Q: The target is the restriction system protein Mrr-like N-terminal domain-containing protein from Rhodobacterales.

Target sequence: MIYREDQIRIEALIELSNSKSGTLTTTQLIELLEDRLAPNGKDAKIVDGRSDTYFSQKVRNLVSHRDQGLGLANQGLAIYNSEDESWTITEKGRNSIST

Starting binder: GLSLKELDKFQDIMMDIAVRDIGGLTDYMYDKLEEFEKALENNDEEKLVKIAKEVFKEFKKKKDKHLEKLAKKGDKESIKRVKELEKEMEKILN

Modelled complex:
């Protein structure tokens, strides 16, 4: 299965919401998502010229895309702290994944 | 048609375009990757070639503006990668 960025945004919010503090570094988020989602096939391949897999690169791209379109920060679902390289979920973010 | 090796390589190219957002094609490329996977499961050689040609056409349509943006940033590594991806797709389809 190839995860799309919109699917990864939802799964990231789930991990943030389930965390004790509501805050995870990008590295912690990648580790939790890889453990739970167990990406395979093309998503498990290393991106040419980089150290990330396609999956982990898509998680990092949430940061790059945070302030545009459906980005987590642009939608007000999570706040990114560039000094700590961490995401913190907002109350709107918690409500967005509640069913 | 395309060999299994060429199909595998083309799929890698589509993944690379998506994660790098070349030409703003990320969402388009994920949609085409889904179509490509279904066609692979069905052994639909005609559909696979059609998708690959559509992808290459759309890439060529968008790449020049993207290259101009990268040149303004001085991002020579990304420019090289865009040009490599174009050459690889052309080789596979010609």
């Amino acid at each position: 299965m190839i995860y799309r960025e919109d699917q990864i945004r939802i799964e990231a919010l789930i991990e943030l919401s389930n965390s004790k503090s509501g805050t995870l570094t990008t590295t912690q988020l990648i580790e939790l998502l890889e453990d739970r989602l167990a990406p395979n096939g093309k998503d498990a391949k290393i991106v040419d010229g980089r150290s990330d897999t396609y999956f982990s690169q898509k998680v990092r791209n949430l940061v790059s895309h945070r302030d545009q379109g459906l980005g987590l920060a642009n939608q007000g679902l999570a706040i990114y702290n560039s000094e700590d390289e961490s995401w913190t979920i907002t109350e709107k973010g918690r409500n967005s994944i509640s069913t | 048609g395309l060999s299994l090796k060429e199909l595998d390589k083309f799929q890698d190219i589509m993944m690379d375009i998506a994660v790098r957002d070349i030409g703003g094609l990320t969402d388009y490329m994920y949609d085409k990757l889904e179509e490509f996977e279904k066609a692979l499961e069905n052994n639909d050689e005609e559909k696979l070639v059609k998708i690959a040609k559509e992808v290459f056409k759309e890439f060529k349509k968008k790449k020049d503006k993207h290259l101009e943006k990268l040149a303004k940033k001085g991002d020579k590594e990304s420019i090289k990668r865009v040009k490599e991806l174009e050459k690889e797709m052309e080789k596979i389809l010609n």

A: All structures and outcomes here are computed predictions, not experimental measurements.

Q: What does Glu34Asp/Glu37Gln do to the binder?

A: Both positions sit in helix 2, where Glu34 grazes the target's Arg4 and Glu37 its Ile2. Predicted binding is essentially unchanged, so the starting design remains the incumbent. Asp34 forms a salt bridge with target Arg4, while Gln37 has no lasting contact. The bridge may add little because binder Asp31 already pairs with that arginine.

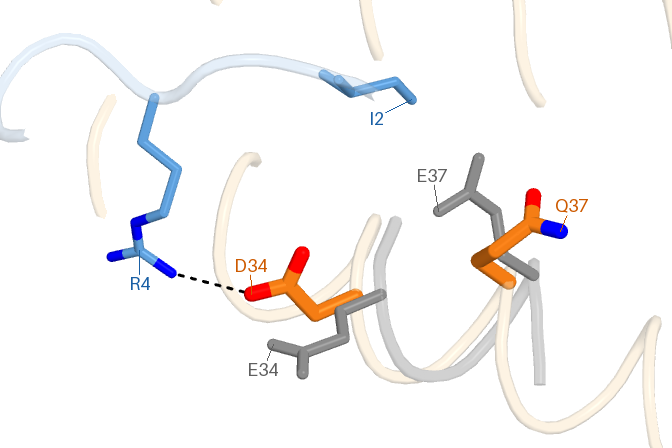
Glu34Asp/Glu37Gln beside target Ile2 and Arg4, with old side chains gray, new ones orange and target residues blue. Here and below, any dashes link polar atoms that lie close in one sampled model; the description keeps to bonds found in a majority of the models.

Q: What about Asp27Tyr/Tyr30Asp, in the same helix?

A: Asp27 has no stable partner, and Tyr30 rests against target Lys58. Predicted binding is much stronger, and this variant becomes the incumbent. Tyr27 lies against the target's Glu5 and hydrogen-bonds to both Glu5 and Arg9. Asp30 meets target Arg4 and hydrogen-bonds to the Glu5 backbone. Binder Asp21 and Thr26 also engage target His65, although binder Asp31 loses its salt bridge.

Tyrosine probably supplies reach and a polar tip, while a small acid suits a backbone amide beside an arginine. Neither change can be credited alone.

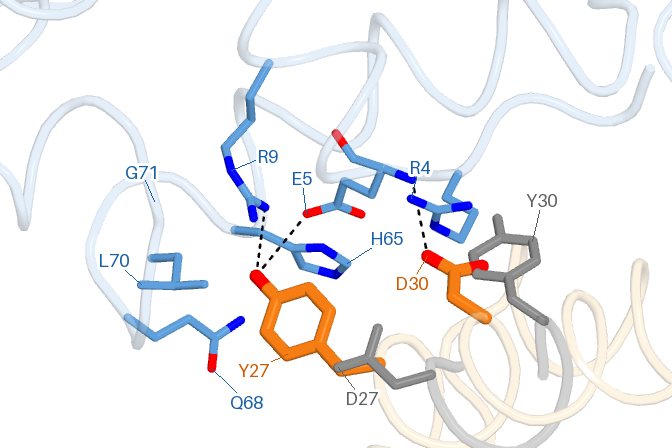
Asp27Tyr/Tyr30Asp with target Arg4, Glu5, Arg9 and His65.

Q: How does Asp8Glu/Asp30Arg/Glu37Ala fare?

A: Asp8, in helix 1, pairs with the target's Lys42, Asp30 holds its Arg4 and Glu5, and Glu37 touches its Ile2. The variant is far inferior by the score. No reliable pose emerges, so contacts cannot explain the loss, though an arginine beside target Arg4 could be repelled.

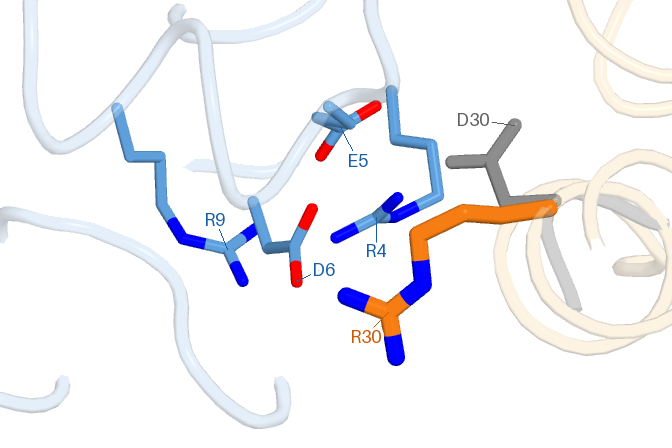
Asp30Arg laid onto the incumbent's pose, near target Arg4, Glu5, Asp6 and Arg9.

Q: And Asp12Asn/Arg20His/Tyr27Phe?

A: In helix 1, Asp12 bridges target Lys42 and Lys45, and Arg20 hydrogen-bonds to the backbone of target Asp48. Tyr27 bonds to target Glu5 and Arg9. Predicted binding is greatly reduced. Asn12 offers only a hydrogen bond to target Lys42, His20 skims target Val47, and Phe27 leans on target Glu5 with no hydroxyl to bond through. The loss plausibly reflects weaker polar interactions at several sites.

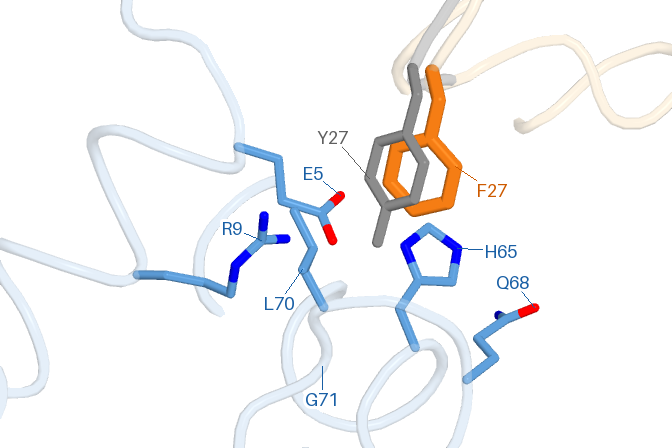
Tyr27Phe among target Glu5, Arg9, His65 and Leu70.

Q: What happens with Asp16Asn/Asp21Gly/Asp30Ala?

A: Asp16, in helix 1, hydrogen-bonds to target Tyr54, loop residue Asp21 to target His65, and Asp30 to the backbone of target Glu5. Predicted binding is far weaker, and the binder has no dependable placement. Removing these carboxylates may loosen several anchors at once, and glycine could make the loop more flexible.

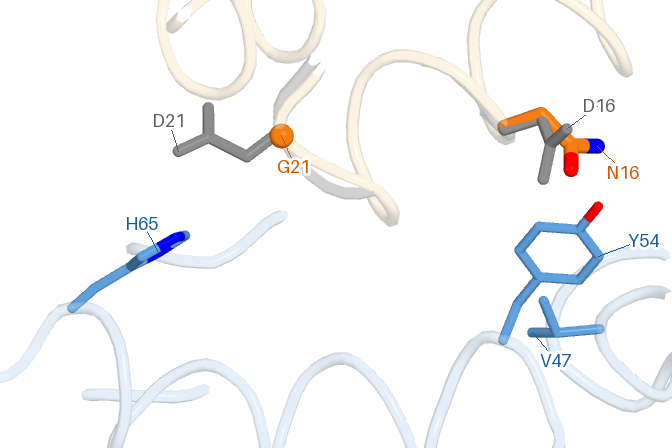
Asp16Asn/Asp21Gly overlaid on the incumbent's pose, with target Val47, Tyr54 and His65.

Q: What comes of Asp16Glu/Arg20Met?

A: Asp16 bonds to target Tyr54, while Arg20 reaches the target's Asp48 backbone, close to its like-charged Arg50. This variant is inferior by the score. Glu16 only brushes the tyrosine, Met20 settles against target Arg50, and binder Asp21 lets go of target His65. Relieving the repulsion apparently does not repay the lost hydrogen bonds.

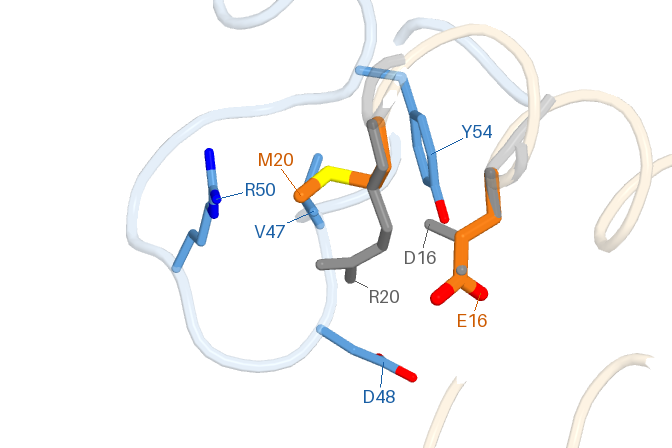
Asp16Glu/Arg20Met near target Val47, Asp48, Arg50 and Tyr54.

Q: How about Asp12Leu/Asp21Ser/Val49Glu?

A: Asp12 pairs with target Lys42 and Lys45, Asp21 bonds to target His65, and Val49, in helix 3, has no regular target contact. Predicted binding is improved, making this the incumbent. Leu12 lies along both lysines, whose hydrocarbon stems can suit a nonpolar neighbor, and Ser21 keeps the histidine bond. Binder Gln11 gains a hydrogen bond to target Lys42, and binder Met15 reaches target Asp43. This fit may offset the lost salt bridges, but no change is isolated.

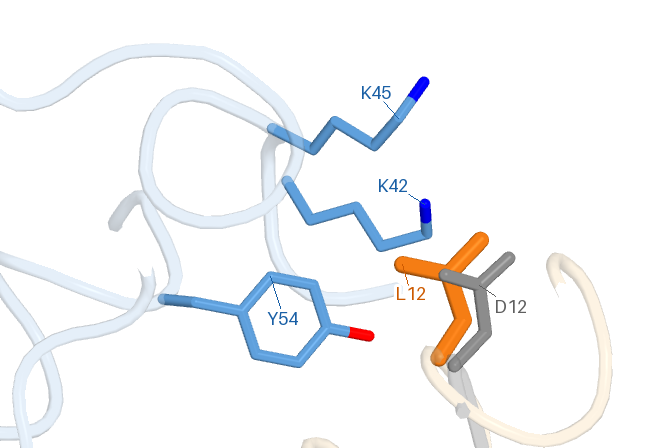
Asp12Leu beside target Lys42, Lys45 and Tyr54.

Q: What does Gln11Asp/Tyr27Arg give?

A: Gln11, in helix 1, touches target Ile2 and bonds to target Lys42, while Tyr27 bonds to target Glu5. The result is much weaker predicted binding. Asp11 forms a salt bridge with the lysine but leaves the isoleucine, and Arg27 merely grazes target Leu70. A new charge pair seems a poor trade for the lost packing and tyrosine bond.

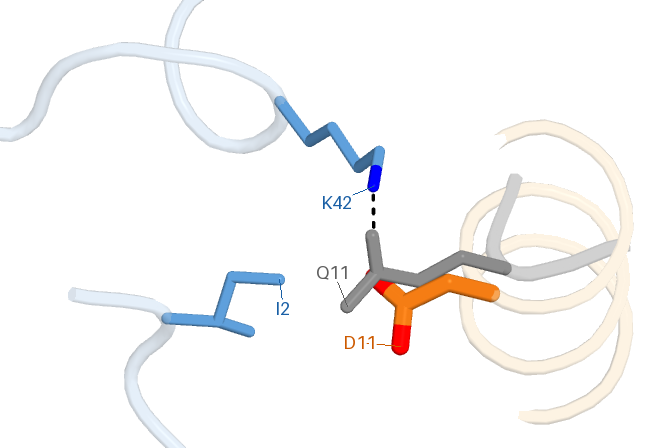
Gln11Asp with target Ile2 and Lys42.

Q: And Leu12Val/Arg20Lys?

A: Leu12 rests on target Lys42 and Lys45, and Arg20 bonds to the target's Asp48 backbone. Predicted binding is sharply reduced, with no trustworthy pose to inspect. Both replacements are shorter and may miss their partners, and valine is also less favorable in a helix.

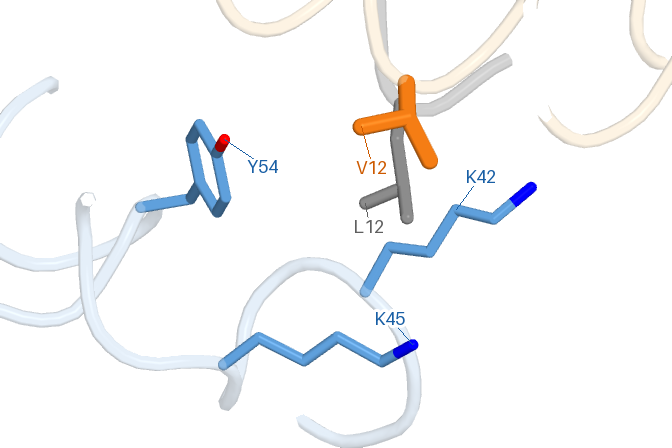
Leu12Val placed on the incumbent's pose, near target Lys42, Lys45 and Tyr54.

Q: Where does Asp16Glu/Glu46Asp/Lys60Leu land?

A: Here Asp16 lightly touches target Val47 and Tyr54, while Glu46 and Lys60, in helix 3, have no steady target partner. By the score it is far inferior. The pose is uncertain, so contacts cannot distinguish an interface problem from an effect on the binder's fold.

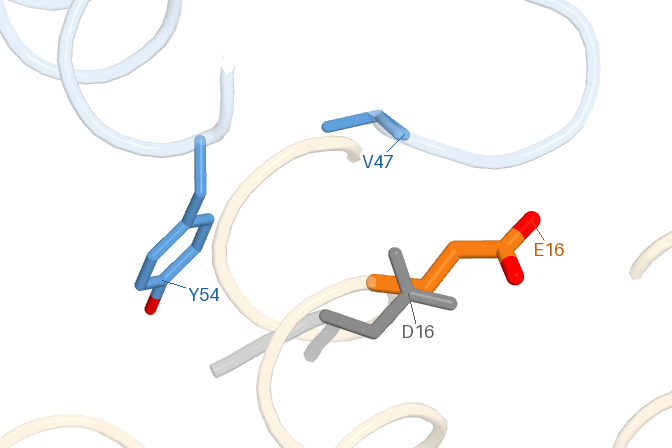
Asp16Glu beside target Val47 and Tyr54.

Q: What follows from Leu12Asp/Glu34Asp/Glu84Lys?

A: Leu12 lies against target Lys42 and Lys45, Glu34 now pairs with target Arg4, and Glu84, in helix 4, sits near the like-charged target Asp48. Predicted binding is stronger, and the variant takes over as incumbent. Asp12 restores the bridges to both lysines. Asp34 hardly reaches the arginine, which binder Asp31 picks up again.

Lys84 makes no lasting contact but may help by removing repulsion, though its share cannot be separated. The return to aspartate also suggests that Leu12 need not account for the earlier gain.

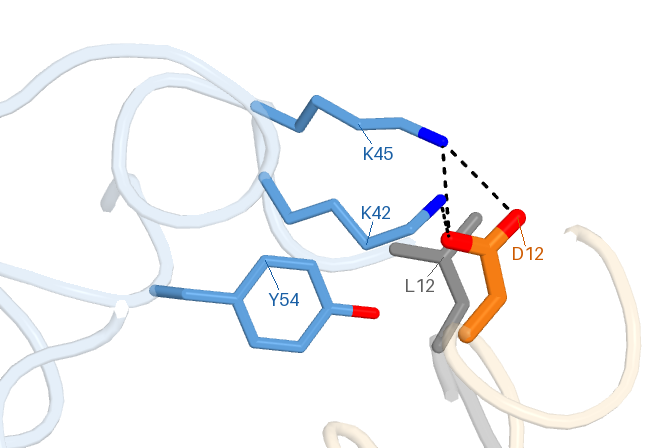
Leu12Asp with target Lys42, Lys45 and Tyr54.

Q: What about Leu7Ala/Lys65Gly?

A: Neither Leu7 in helix 1 nor Lys65 in helix 3 consistently touches the target. Predicted binding is about the same, and the incumbent stays. The replacements make no steady contact either, which probably explains the tolerance.

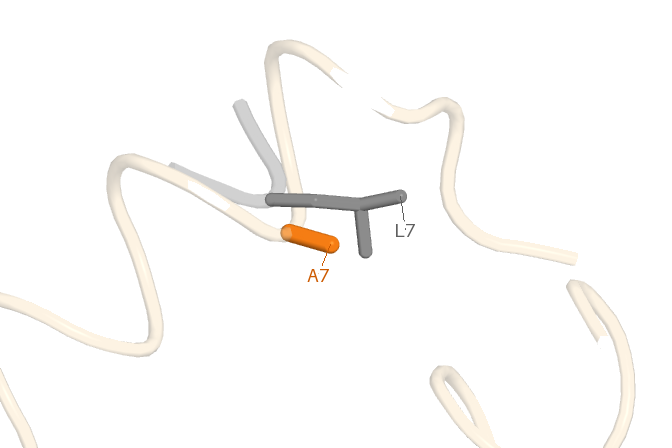
Leu7Ala, with no target residue near enough to draw.

Q: How does Asp16Glu/Glu58Lys/Lys60Leu compare?

A: Asp16 hydrogen-bonds to target Tyr54, and the two helix 3 residues have no stable target contacts. Predicted binding is far weaker. Glu16 keeps the tyrosine bond but approaches target Asp48, the pose shifts, and binder Asp31 loses target Arg4. Repulsion between the acids may contribute in this pose.

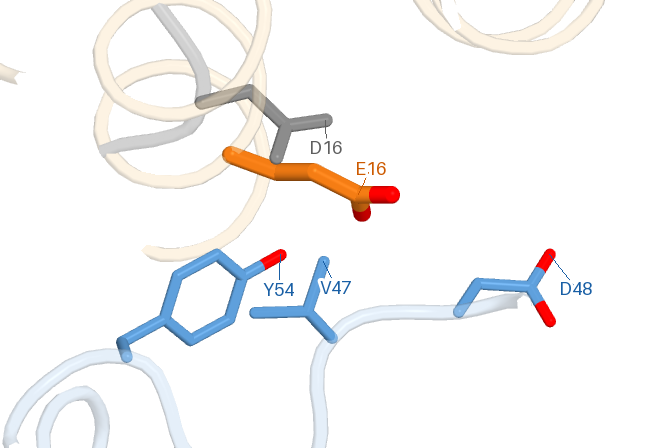
Asp16Glu near target Val47, Asp48 and Tyr54.

Q: And Asp16Glu/Glu77Asp?

A: Asp16 has its bond to target Tyr54, while Glu77, in helix 4, has no regular target partner. This pair is far inferior by the score. Glu16 only skims the tyrosine, Asp77 stays unengaged, and binder Asp31 again loses its bridge. Every variant carrying Asp16Glu falls behind, which suggests the longer acid fits poorly, although it never appears alone.

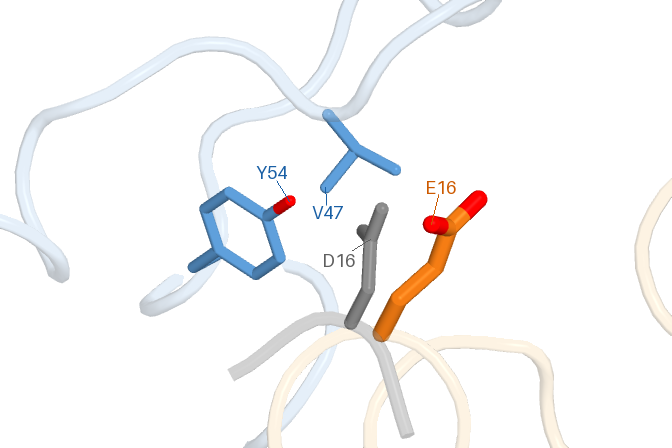
Asp16Glu with target Val47 and Tyr54.

Q: What does Asp12Tyr/Asp16Trp do?

A: Asp12 bridges target Lys42 and Lys45, and Asp16 bonds to target Tyr54. Predicted binding is greatly reduced, and no convincing pose is found. The large rings remove negative charge beside the lysines and may also crowd this face of helix 1.

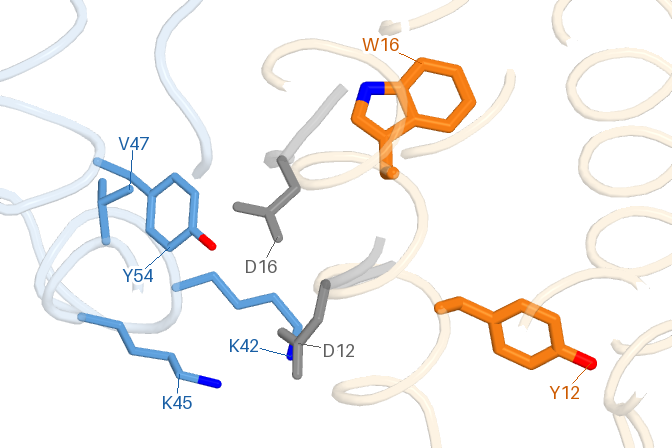
Asp12Tyr/Asp16Trp laid onto the incumbent's pose, with target Lys42, Lys45, Val47 and Tyr54.

Q: What happens with Leu4Lys/Glu46Asp/Phe59Tyr?

A: Leu4 in helix 1 and Glu46 and Phe59 in helix 3 all lack steady target contacts. Predicted binding is weaker. Their replacements lack them too, yet binder Asp16 loses its bond to target Tyr54. An indirect effect on helix packing is possible, but direct contacts give no explanation.

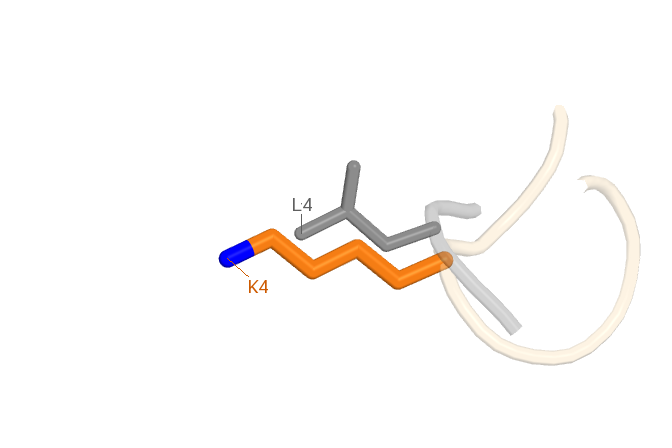
Leu4Lys, with no target residue close enough to show.

Q: How about Asp8Gln/Asp16Leu?

A: Asp8 pairs with target Lys42, and Asp16 bonds to target Tyr54. The variant proves far inferior by the score and has no reliable pose. Glutamine cannot form a salt bridge and leucine's side chain cannot hydrogen-bond, so either loss could matter.

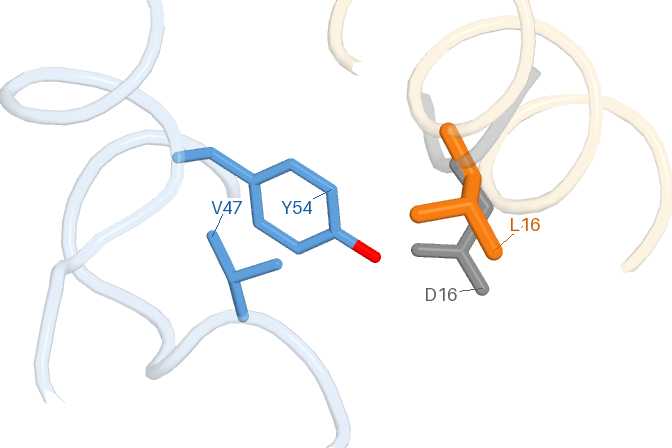
Asp16Leu near target Val47 and Tyr54.

Q: What does Arg20His/Asp30Glu/Arg81Glu give?

A: Arg20 bonds to the backbone of target Asp48, and Arg81, in helix 4, forms a salt bridge with its side chain. Asp30 holds target Arg4 and Glu5. Predicted binding is reduced. Glu30 preserves the aspartate's contacts, but His20 only brushes target Val47 and Arg50, and Glu81 has no steady partner. Releasing target Asp48 therefore seems the likelier cause.

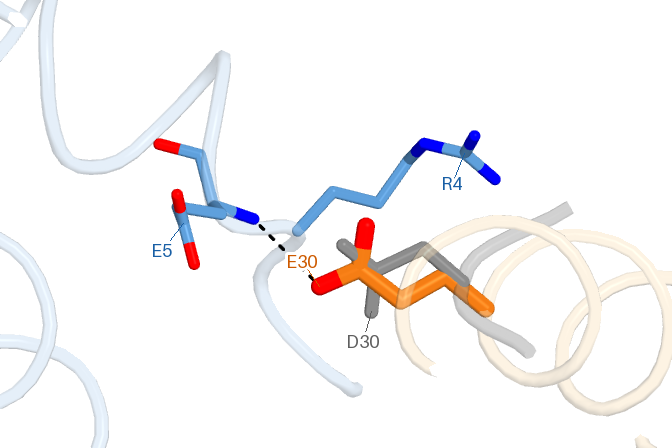
Asp30Glu beside target Arg4 and Glu5.

Q: Which design is best overall?

A: It is the incumbent carrying Asp21Ser/Asp27Tyr/Tyr30Asp/Glu34Asp/Val49Glu/Glu84Lys, with position 12 back at aspartate. Its predicted binding is far stronger than the starting design's, and its interface is modelled with confidence.

Final binder: GLSLKELDKFQDIMMDIAVRSIGGLTYYMDDKLDEFEKALENNDEEKLEKIAKEVFKEFKKKKDKHLEKLAKKGDKESIKRVKKLEKEMEKILN

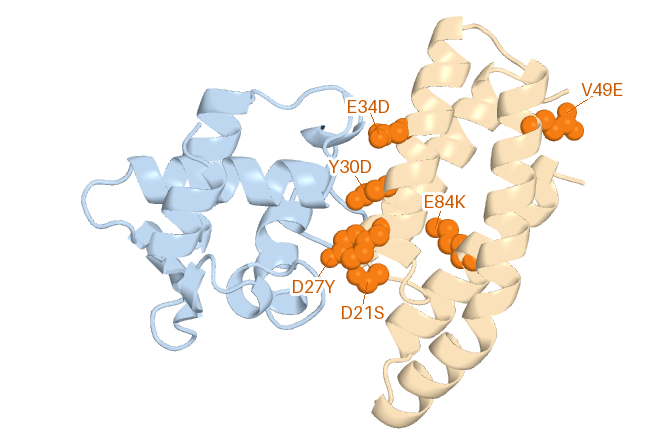
The whole final complex, with the target pale blue, the binder pale orange and side chains that differ from the start as orange spheres.

Q: What does this target want from a binder?

A: On helix 1, the predictions favor the acids Asp8 and Asp12 facing target Lys42 and Lys45, although leucine is tolerated at 12. Nonpolar Met15 and Val19 cover target Tyr54, but neither is varied. A short acid, Asp16, bonds to that tyrosine, and every variant replacing it is inferior by the score. Binder Arg20 and Arg81 hold target Asp48, and a small polar residue at 21 meets target His65.

On helix 2, they favor Tyr27, with its hydroxyl toward target Glu5 and Arg9, and acids at 30 and 31 beside target Arg4.

They disfavor lengthening or neutralizing binder Asp16, bulky rings at 12 and 16, arginine at 27 or 30, replacing Arg20, and probably acids near target Asp48. Because the changes come in groups, these preferences for single positions remain inferences.